The binder covers a largely helical surface of its target, a bacterial Fe-containing alcohol dehydrogenase-like C-terminal domain-containing protein. Leucines, valines and other nonpolar side chains make up much of this surface, alongside charged residues and short stretches of loop.

The target sequence, which may be one domain of the protein: MFSIPHGVICACLLPHVMEVNVKALQRIGTLEFLSRYDEVARLLTGKPDAGATHGIDWIHDLCNALDVAPLFEFGITEAHFPEMIAGAKRASSMKGNPVELTDEELMEILRKAV

The starting design, a 93-residue minibinder: SEWRRWLEADEGDPIYFSLMKALLVLFALAGDDDDDDDDDDDADDRVADAAAEILRAYRNFRRAGLVTPALAEEFDEVAARRPPLTRRALARQ

Here is the predicted structure of the unmutated complex.
């Protein structure tokens, strides 16, 4: 689709994906996966009392410090979102994203990153 | 299509795999600053601090057994390419 390094796209999306996943898990009430995000936060920050939001903030701060560009600077626009969402839904439903995200939630990720 | 292909690259836990892959990319970005040698000491400090934070987080995940051998090898390779900034930043930890 684009000649953008695959990992750069992942880094751009990461904080938004984590944020939306945590909100979706809270909506469903799946405590096991929420506790995994708390564990992730403790490992990222090195702080034993960290919760998921602290991990998300840590990643935002990291991306800001490194000037990670938004998706539009890579030539991605809202016209591309339907294809990206279709691909994400197949991967999510088959490969174990901890929650099946709605179309609205997937759109939220892409709009926050663009 | 590239987004979907990336999500399917690992059959393990996608939370940890995606996170580690993104941290690897960010770590590489922290070292890929060949134009900014003489301009902005504050930007260099921010980048060095970011690299140190990534390395510390990576070590925590590796110690917890959450990094595959393939990702650990990629991370060690990137770390070998950027000793000056990484070593200076590590002195702060």

Each round makes one or more replacements in the parent, the best design so far. All structures and effects on binding are computed by a model, not measured.

## Round 1: A30Q

What happens when A30Q puts a longer, polar side chain in the binder's second helix?

Result: The model finds binding about as likely as before, and the parent stays. Alanine only grazes target L66, and glutamine makes no lasting contact, so little is lost or gained.

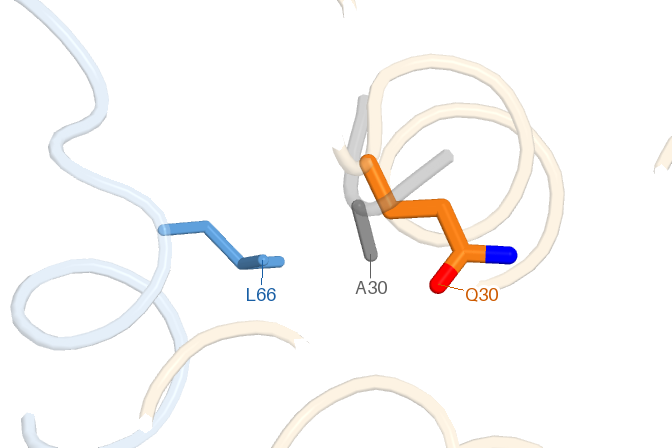
A30Q beside target L66, with the old side chain gray, the new one orange and target residues blue. These views use one predicted model apiece and draw its polar contacts as dashes; some don't hold up in repeat predictions, and the text doesn't count them.

## Round 2: L19I

Does it matter if L19I swaps leucine for its isomer in the second helix?

Result: The design is more likely to bind, by the model, and becomes the parent. Leucine rests against target L14, V40 and L44; isoleucine keeps L14 and V40 but trades L44 for M18. The two are similarly hydrophobic, so the gain probably comes from shape, with a branch nearer the backbone fitting this nonpolar patch better.

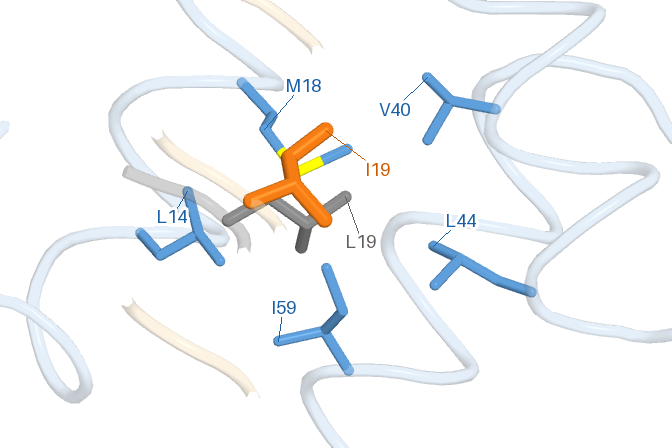
L19I among target L14, M18, V40, L44 and I59.

## Round 3: I15M

How does I15M, a flexible methionine early in the second helix, compare?

Result: Predicted binding is essentially unchanged, so I15 stays. Isoleucine lies against target R36, Y37 and P98. Methionine lets go of P98, while elsewhere binder E53 settles against target W58, an exchange that seems to come out even.

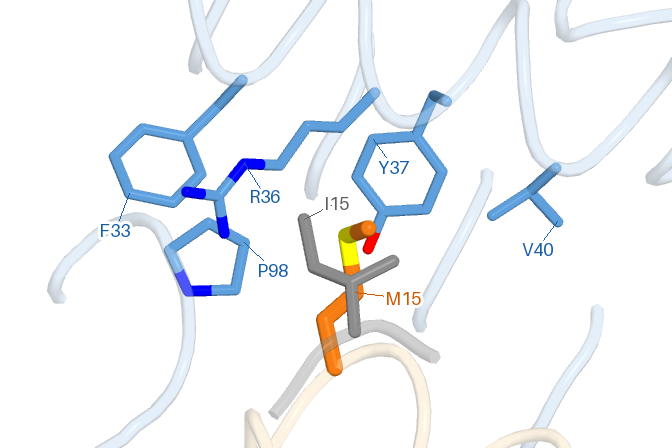
I15M with target F33, R36, Y37, V40 and P98.

## Round 4: E53K

What does reversing a charge in the third helix with E53K do?

Result: By the model, binding is no more or less likely, and the parent is kept. Glutamate's hydrogen bond to target W58 gives way to a glancing touch from lysine, which suggests that the bond contributes little.

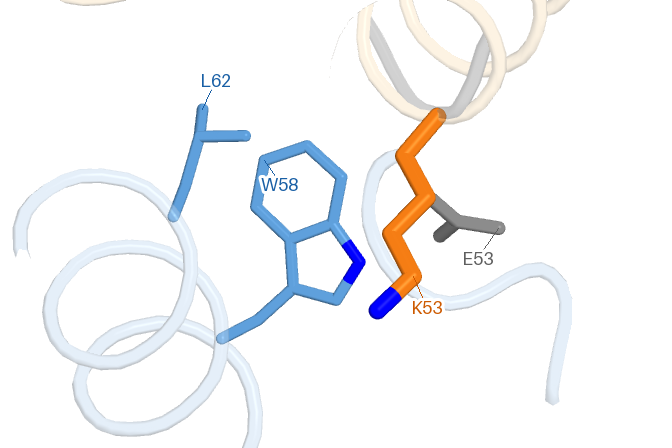
E53K near target W58 and L62.

## Round 5: I19K

What if I19K places a positive charge at binder position 19?

Result: This design is less likely to bind, by the model, so I19 remains. Lysine keeps target M18 and V40 and hydrogen-bonds to Y37, but loses L14, and binder V25 parts from target V8. The new bond probably cannot repay the cost of drawing a charge out of water into nonpolar surroundings.

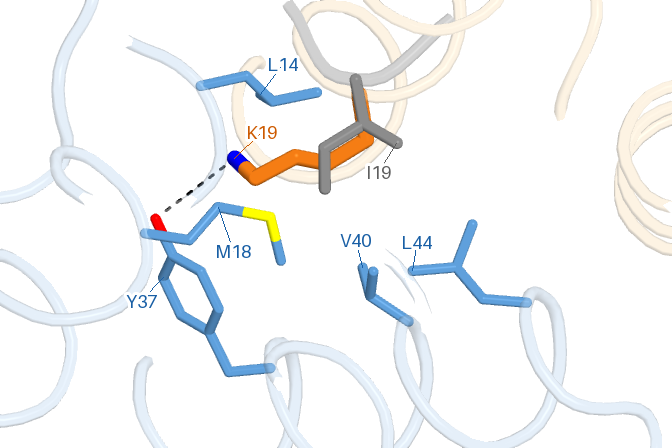
I19K among target L14, M18, Y37, V40 and L44.

## Round 6: V47I

Does V47I, one extra carbon in the third helix, make a difference?

Result: The model rates it level with the parent, which stays. Valine and isoleucine both lean on target L66, and the added carbon finds no new partner.

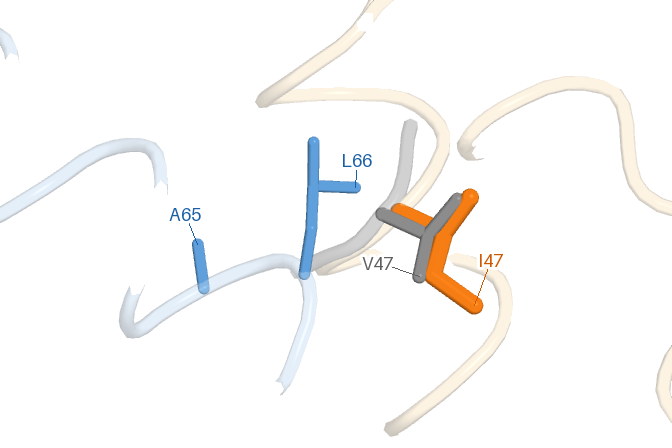
V47I beside target A65 and L66.

## Round 7: P14A/D33L/D39A/E73R

What comes of P14A/D33L/D39A/E73R, which replaces a proline and three acidic residues?

Result: Binding becomes more likely, by the model, and all four replacements pass into the new parent. In the second helix, L33 reaches target L66 where aspartate had no stable contact, and A14 sits against target G96 as proline did. Binder positions 39, in a loop, and 73, in the fourth helix, have no steady partner before or after.

In the first helix, binder W3 gains target A88 and L110, and binder W6 gains target V17. Wider nonpolar contact is a plausible cause, but no single replacement can take the credit.

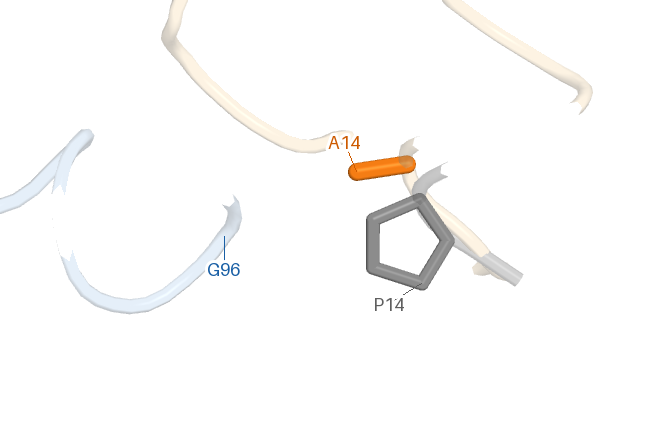
P14A beside target G96.

## Round 8: A50F

How does the interface respond to A50F, an aromatic ring in the third helix?

Result: The model makes this design far less likely to bind, and A50 is retained. Alanine fits against target L66, whereas phenylalanine meets L62 and A65. Binder L26 gains target C63, but binder R46 loses its salt bridge to target D67, along with its packing and backbone hydrogen bond at A65. The ring appears too bulky for a place where the helices run close.

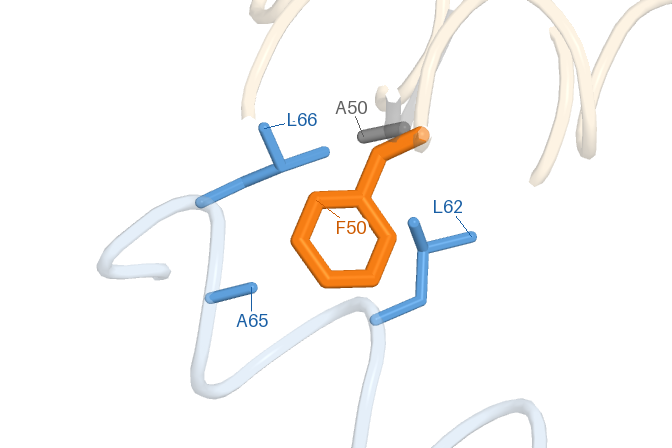
A50F with target L62, A65 and L66.

## Round 9: E53R

What happens when E53R brings arginine into the third helix?

Result: The design is more likely to bind, by the model, and R53 is carried forward. The hydrogen bond to target W58 is replaced by light contact with W58, D61, L62 and A65. Binder L26 gains target C63, while binder V47 leaves target L66 and binder R56 loses its bond to the backbone of target T45.

Lysine made no difference here in an earlier parent, so positive charge alone is an unlikely explanation. Arginine's broad tip may cover this surface better, though such faint contacts leave the cause uncertain.

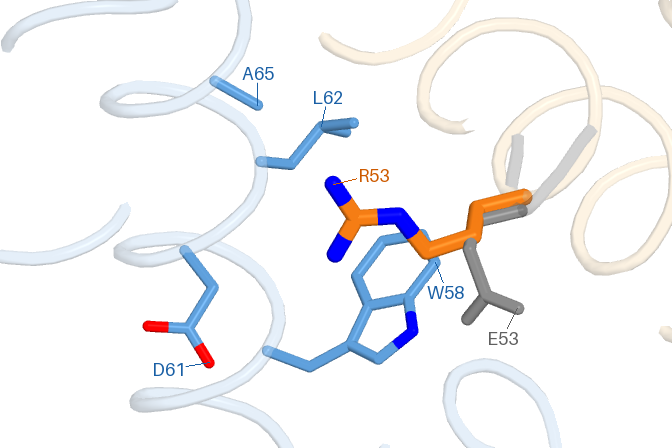
E53R near target W58, D61, L62 and A65.

## Round 10: L7N

What is the effect of L7N, a polar amide in the first helix?

Result: The modelled chance of binding falls, and L7 stays. Leucine brushes target A88, M94 and G96, while asparagine holds on to nothing. Binder E2, W3 and R4 also lose target H6, A88 and A91, respectively, although binder V47 regains target L66. Leucine may help seat the first helix, and asparagine is also a poorer helix former.

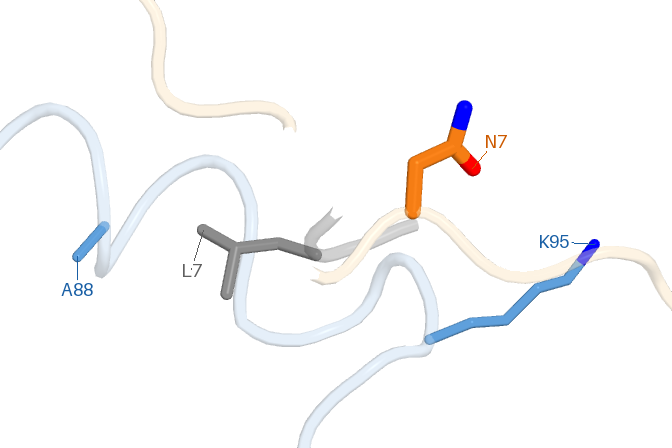
L7N with target A88 and K95.

## Round 11: G12I

Does anything change when G12I gives a binder loop a branched side chain?

Result: Binding is about equally likely, by the model, and the parent stands. Neither residue has a steady partner on the target. Binder E2, W3 and R4 lose the same contacts as with L7N, so those losses alone probably do not explain that round's decline.

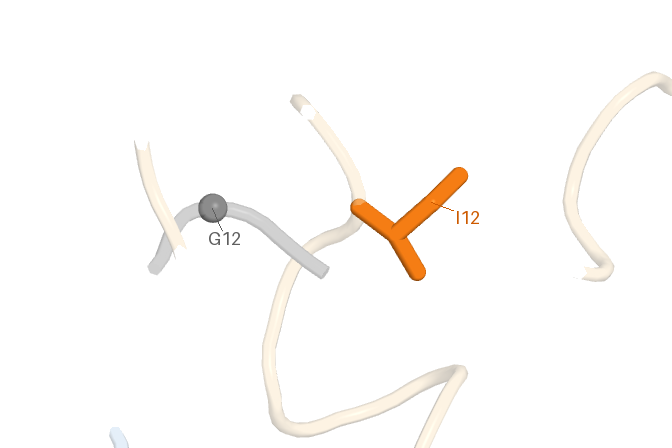
G12I, with the old binder laid onto the new pose and no target residue close enough to draw.

## Round 12: L7S/Y16R/L29F/R53Y

How does L7S/Y16R/L29F/R53Y, spread over three helices, fare?

Result: It is much less likely to bind, by the model, and is set aside. Binder Y16 lies against target R36, E39 and V40 and hydrogen-bonds to E39. Arginine there forms a salt bridge with E39, but gives up V40 and brings like charge close to R36.

Binder S7 has no stable contact, and Y53 only skims target W58. Binder F29 presses on target V8, L66 and V68, more firmly than leucine's light touch on the last two. The binder also shifts position. Charge repulsion may contribute, but the four effects cannot be separated.

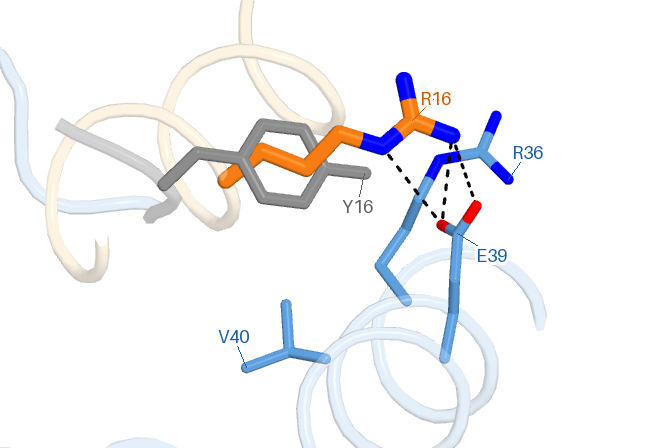
Y16R with target R36, E39 and V40.

## Round 13: E2K/L23I/F61Y/L66M

What follows from making E2K/L23I/F61Y/L66M in the binder?

Result: The predicted likelihood of binding drops sharply, and the parent is kept. Binder F61 covers target V40, L43 and L44, whereas tyrosine instead hydrogen-bonds to E39. Binder position 23 moves from target W58 to L44, position 2 leaves target H6 to graze K95, and loop position 66 loses its faint contact with target E39 and L43. Lost nonpolar packing may matter, but the binder adopts a different pose, so these changes could be consequences as much as causes.

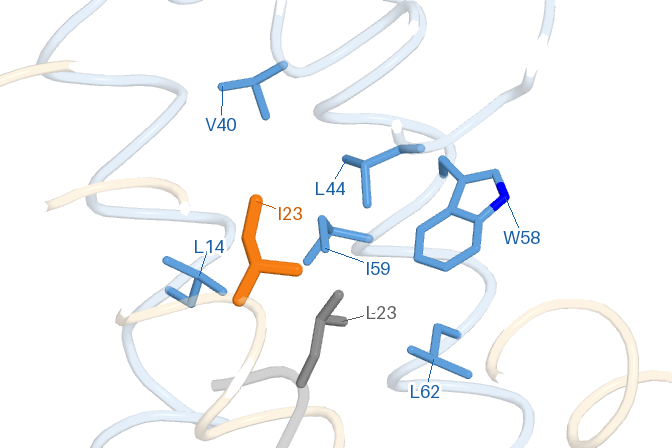
L23I among target L14, V40, L44, W58, I59 and L62.

## Round 14: W3N

What if W3N takes a large aromatic side chain out of the first helix?

Result: The model sees no real change in the chance of binding, and W3 stays. Tryptophan rests on target M84 and A88, and asparagine keeps neither. Binder E2, R4 and W6 also lose contacts, suggesting that this end of the helix bears little of the load.

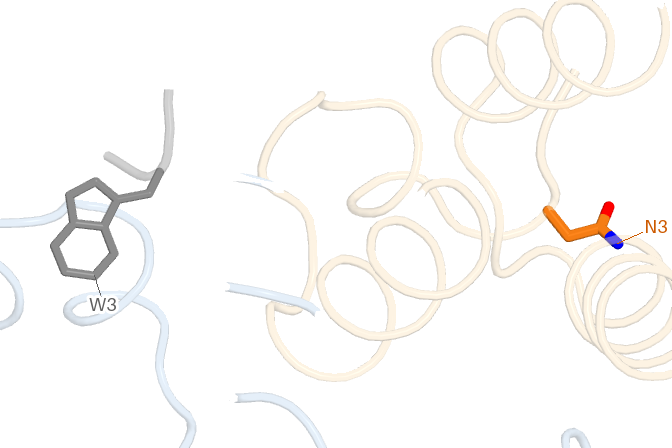
W3N, with the old binder overlaid on the new pose and no target residue near enough to show.

## Round 15: L7M/A9S/A14L/A22L

Where does L7M/A9S/A14L/A22L leave the design?

Result: Far less likely to bind, by the model, so none of the replacements is kept. Binder M7 and S9 lose the light contacts of their predecessors. In the second helix, the leucine at 14 adds target S93 to G96, and the one at 22 adds target I59 to A11 and L14.

Although binder L23 and V47 pick up contacts, binder I19 loses target L14, binder L26 loses target A11, and binder R4 loses target A91. Bulk at 22 may lift its helical neighbors away, but this round does not isolate it.

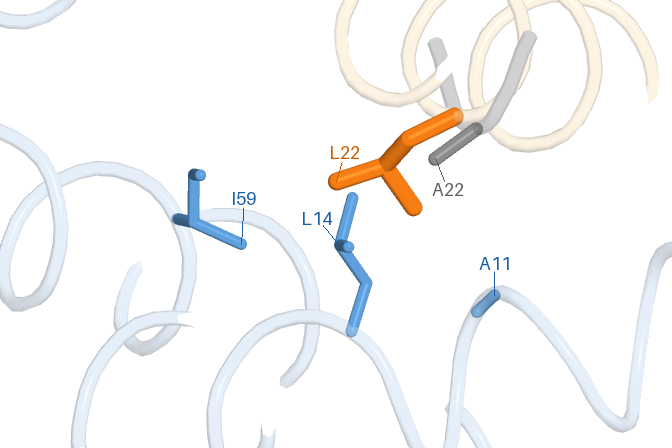
A22L with target A11, L14 and I59.

## Round 16: D45E

Does lengthening an acidic side chain in the third helix with D45E matter?

Result: Computed binding holds about steady, and the parent remains. The charge is the same, and neither residue engages the target consistently.

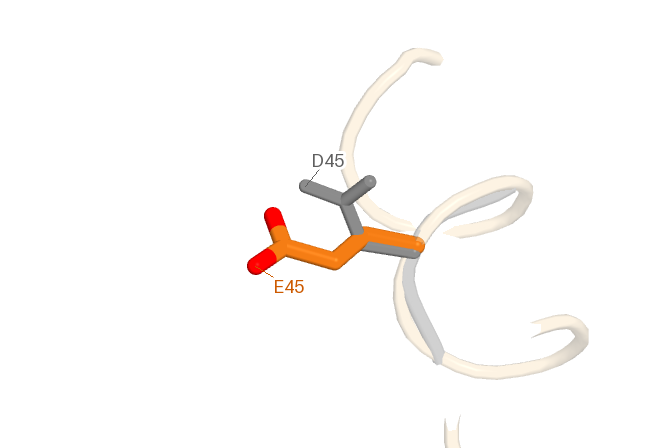
D45E, with no target residue close enough to draw.

## Round 17: V25I

How does V25I, a slightly larger side chain in the second helix, turn out?

Result: The design is about as likely to bind as the parent, by the model, and V25 stays. Valine touches target G7 and V8, while isoleucine keeps only G7, at no apparent cost.

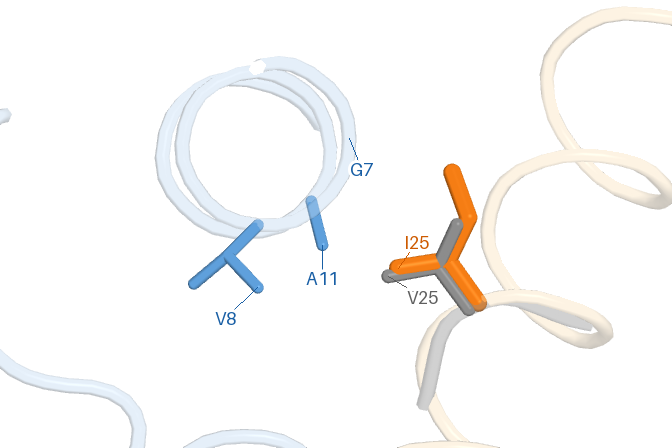
V25I beside target G7, V8 and A11.

## Round 18: I15M/Y16F/A22L/A57I

What does the nonpolar set I15M/Y16F/A22L/A57I do?

Result: By the model, binding is far less likely, and the parent stands. Binder M15 trades target P98 for V40. Binder F16, lacking the hydroxyl, loses the hydrogen bond to target E39 and keeps only V40. Binder L22 and I57 add bulk without new partners, while binder I19, L26 and A30 lose target V40, A11 and L66, respectively.

I15M alone was neutral in an earlier parent. Both sets containing A22L separate binder L26 from target A11, which hints at crowding, though Y16F and A57I may share the blame.

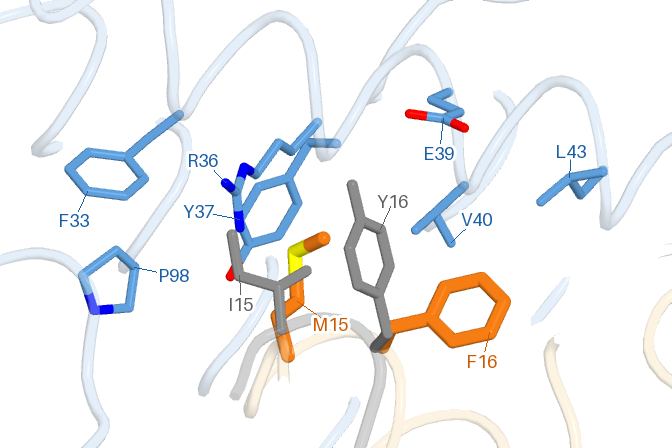
I15M and Y16F with target F33, R36, Y37, E39, V40, L43 and P98.

## What does this target want from a binder?

The best design comes from round 9 and carries P14A/L19I/D33L/D39A/E53R/E73R. By the model, it is far more likely to bind than the start, and its interface is predicted with confidence.

Its sequence: SEWRRWLEADEGDAIYFSIMKALLVLFALAGDLDDDDDADDDADDRVADAAARILRAYRNFRRAGLVTPALAREFDEVAARRPPLTRRALARQ

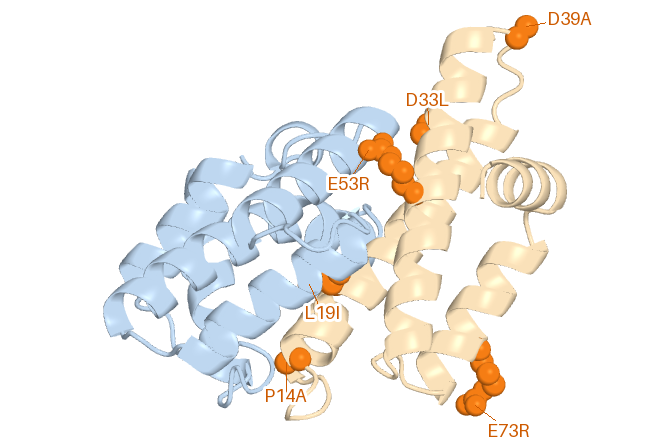
The final complex, with the target pale blue, the binder pale orange and side chains that differ from the start as orange spheres.

The predictions favor a closely fitted nonpolar face on the binder's second and third helices. Isoleucine at 19 suits target L14, M18 and V40. Leucines at 23, 26 and 33, with I54, cover the target helix from W58 to L66, and binder F61 covers target V40, L43 and L44. Alanine is favored at 50 and, on the weaker evidence of combined replacements, at 22 and 57.

Around that face, the favored design pairs binder Y16 with target E39 and binder R46 with target A65 and D67. Arginine at 53 and leucine at 7 are preferred despite their light contacts, while W3N and conservative replacements at 15, 25, 45 and 47 make little difference.

The predictions argue against a charge like lysine's at 19, a large ring at 50 and asparagine at 7. More tentatively, they disfavor extra bulk at 22 and a positive charge beside target R36.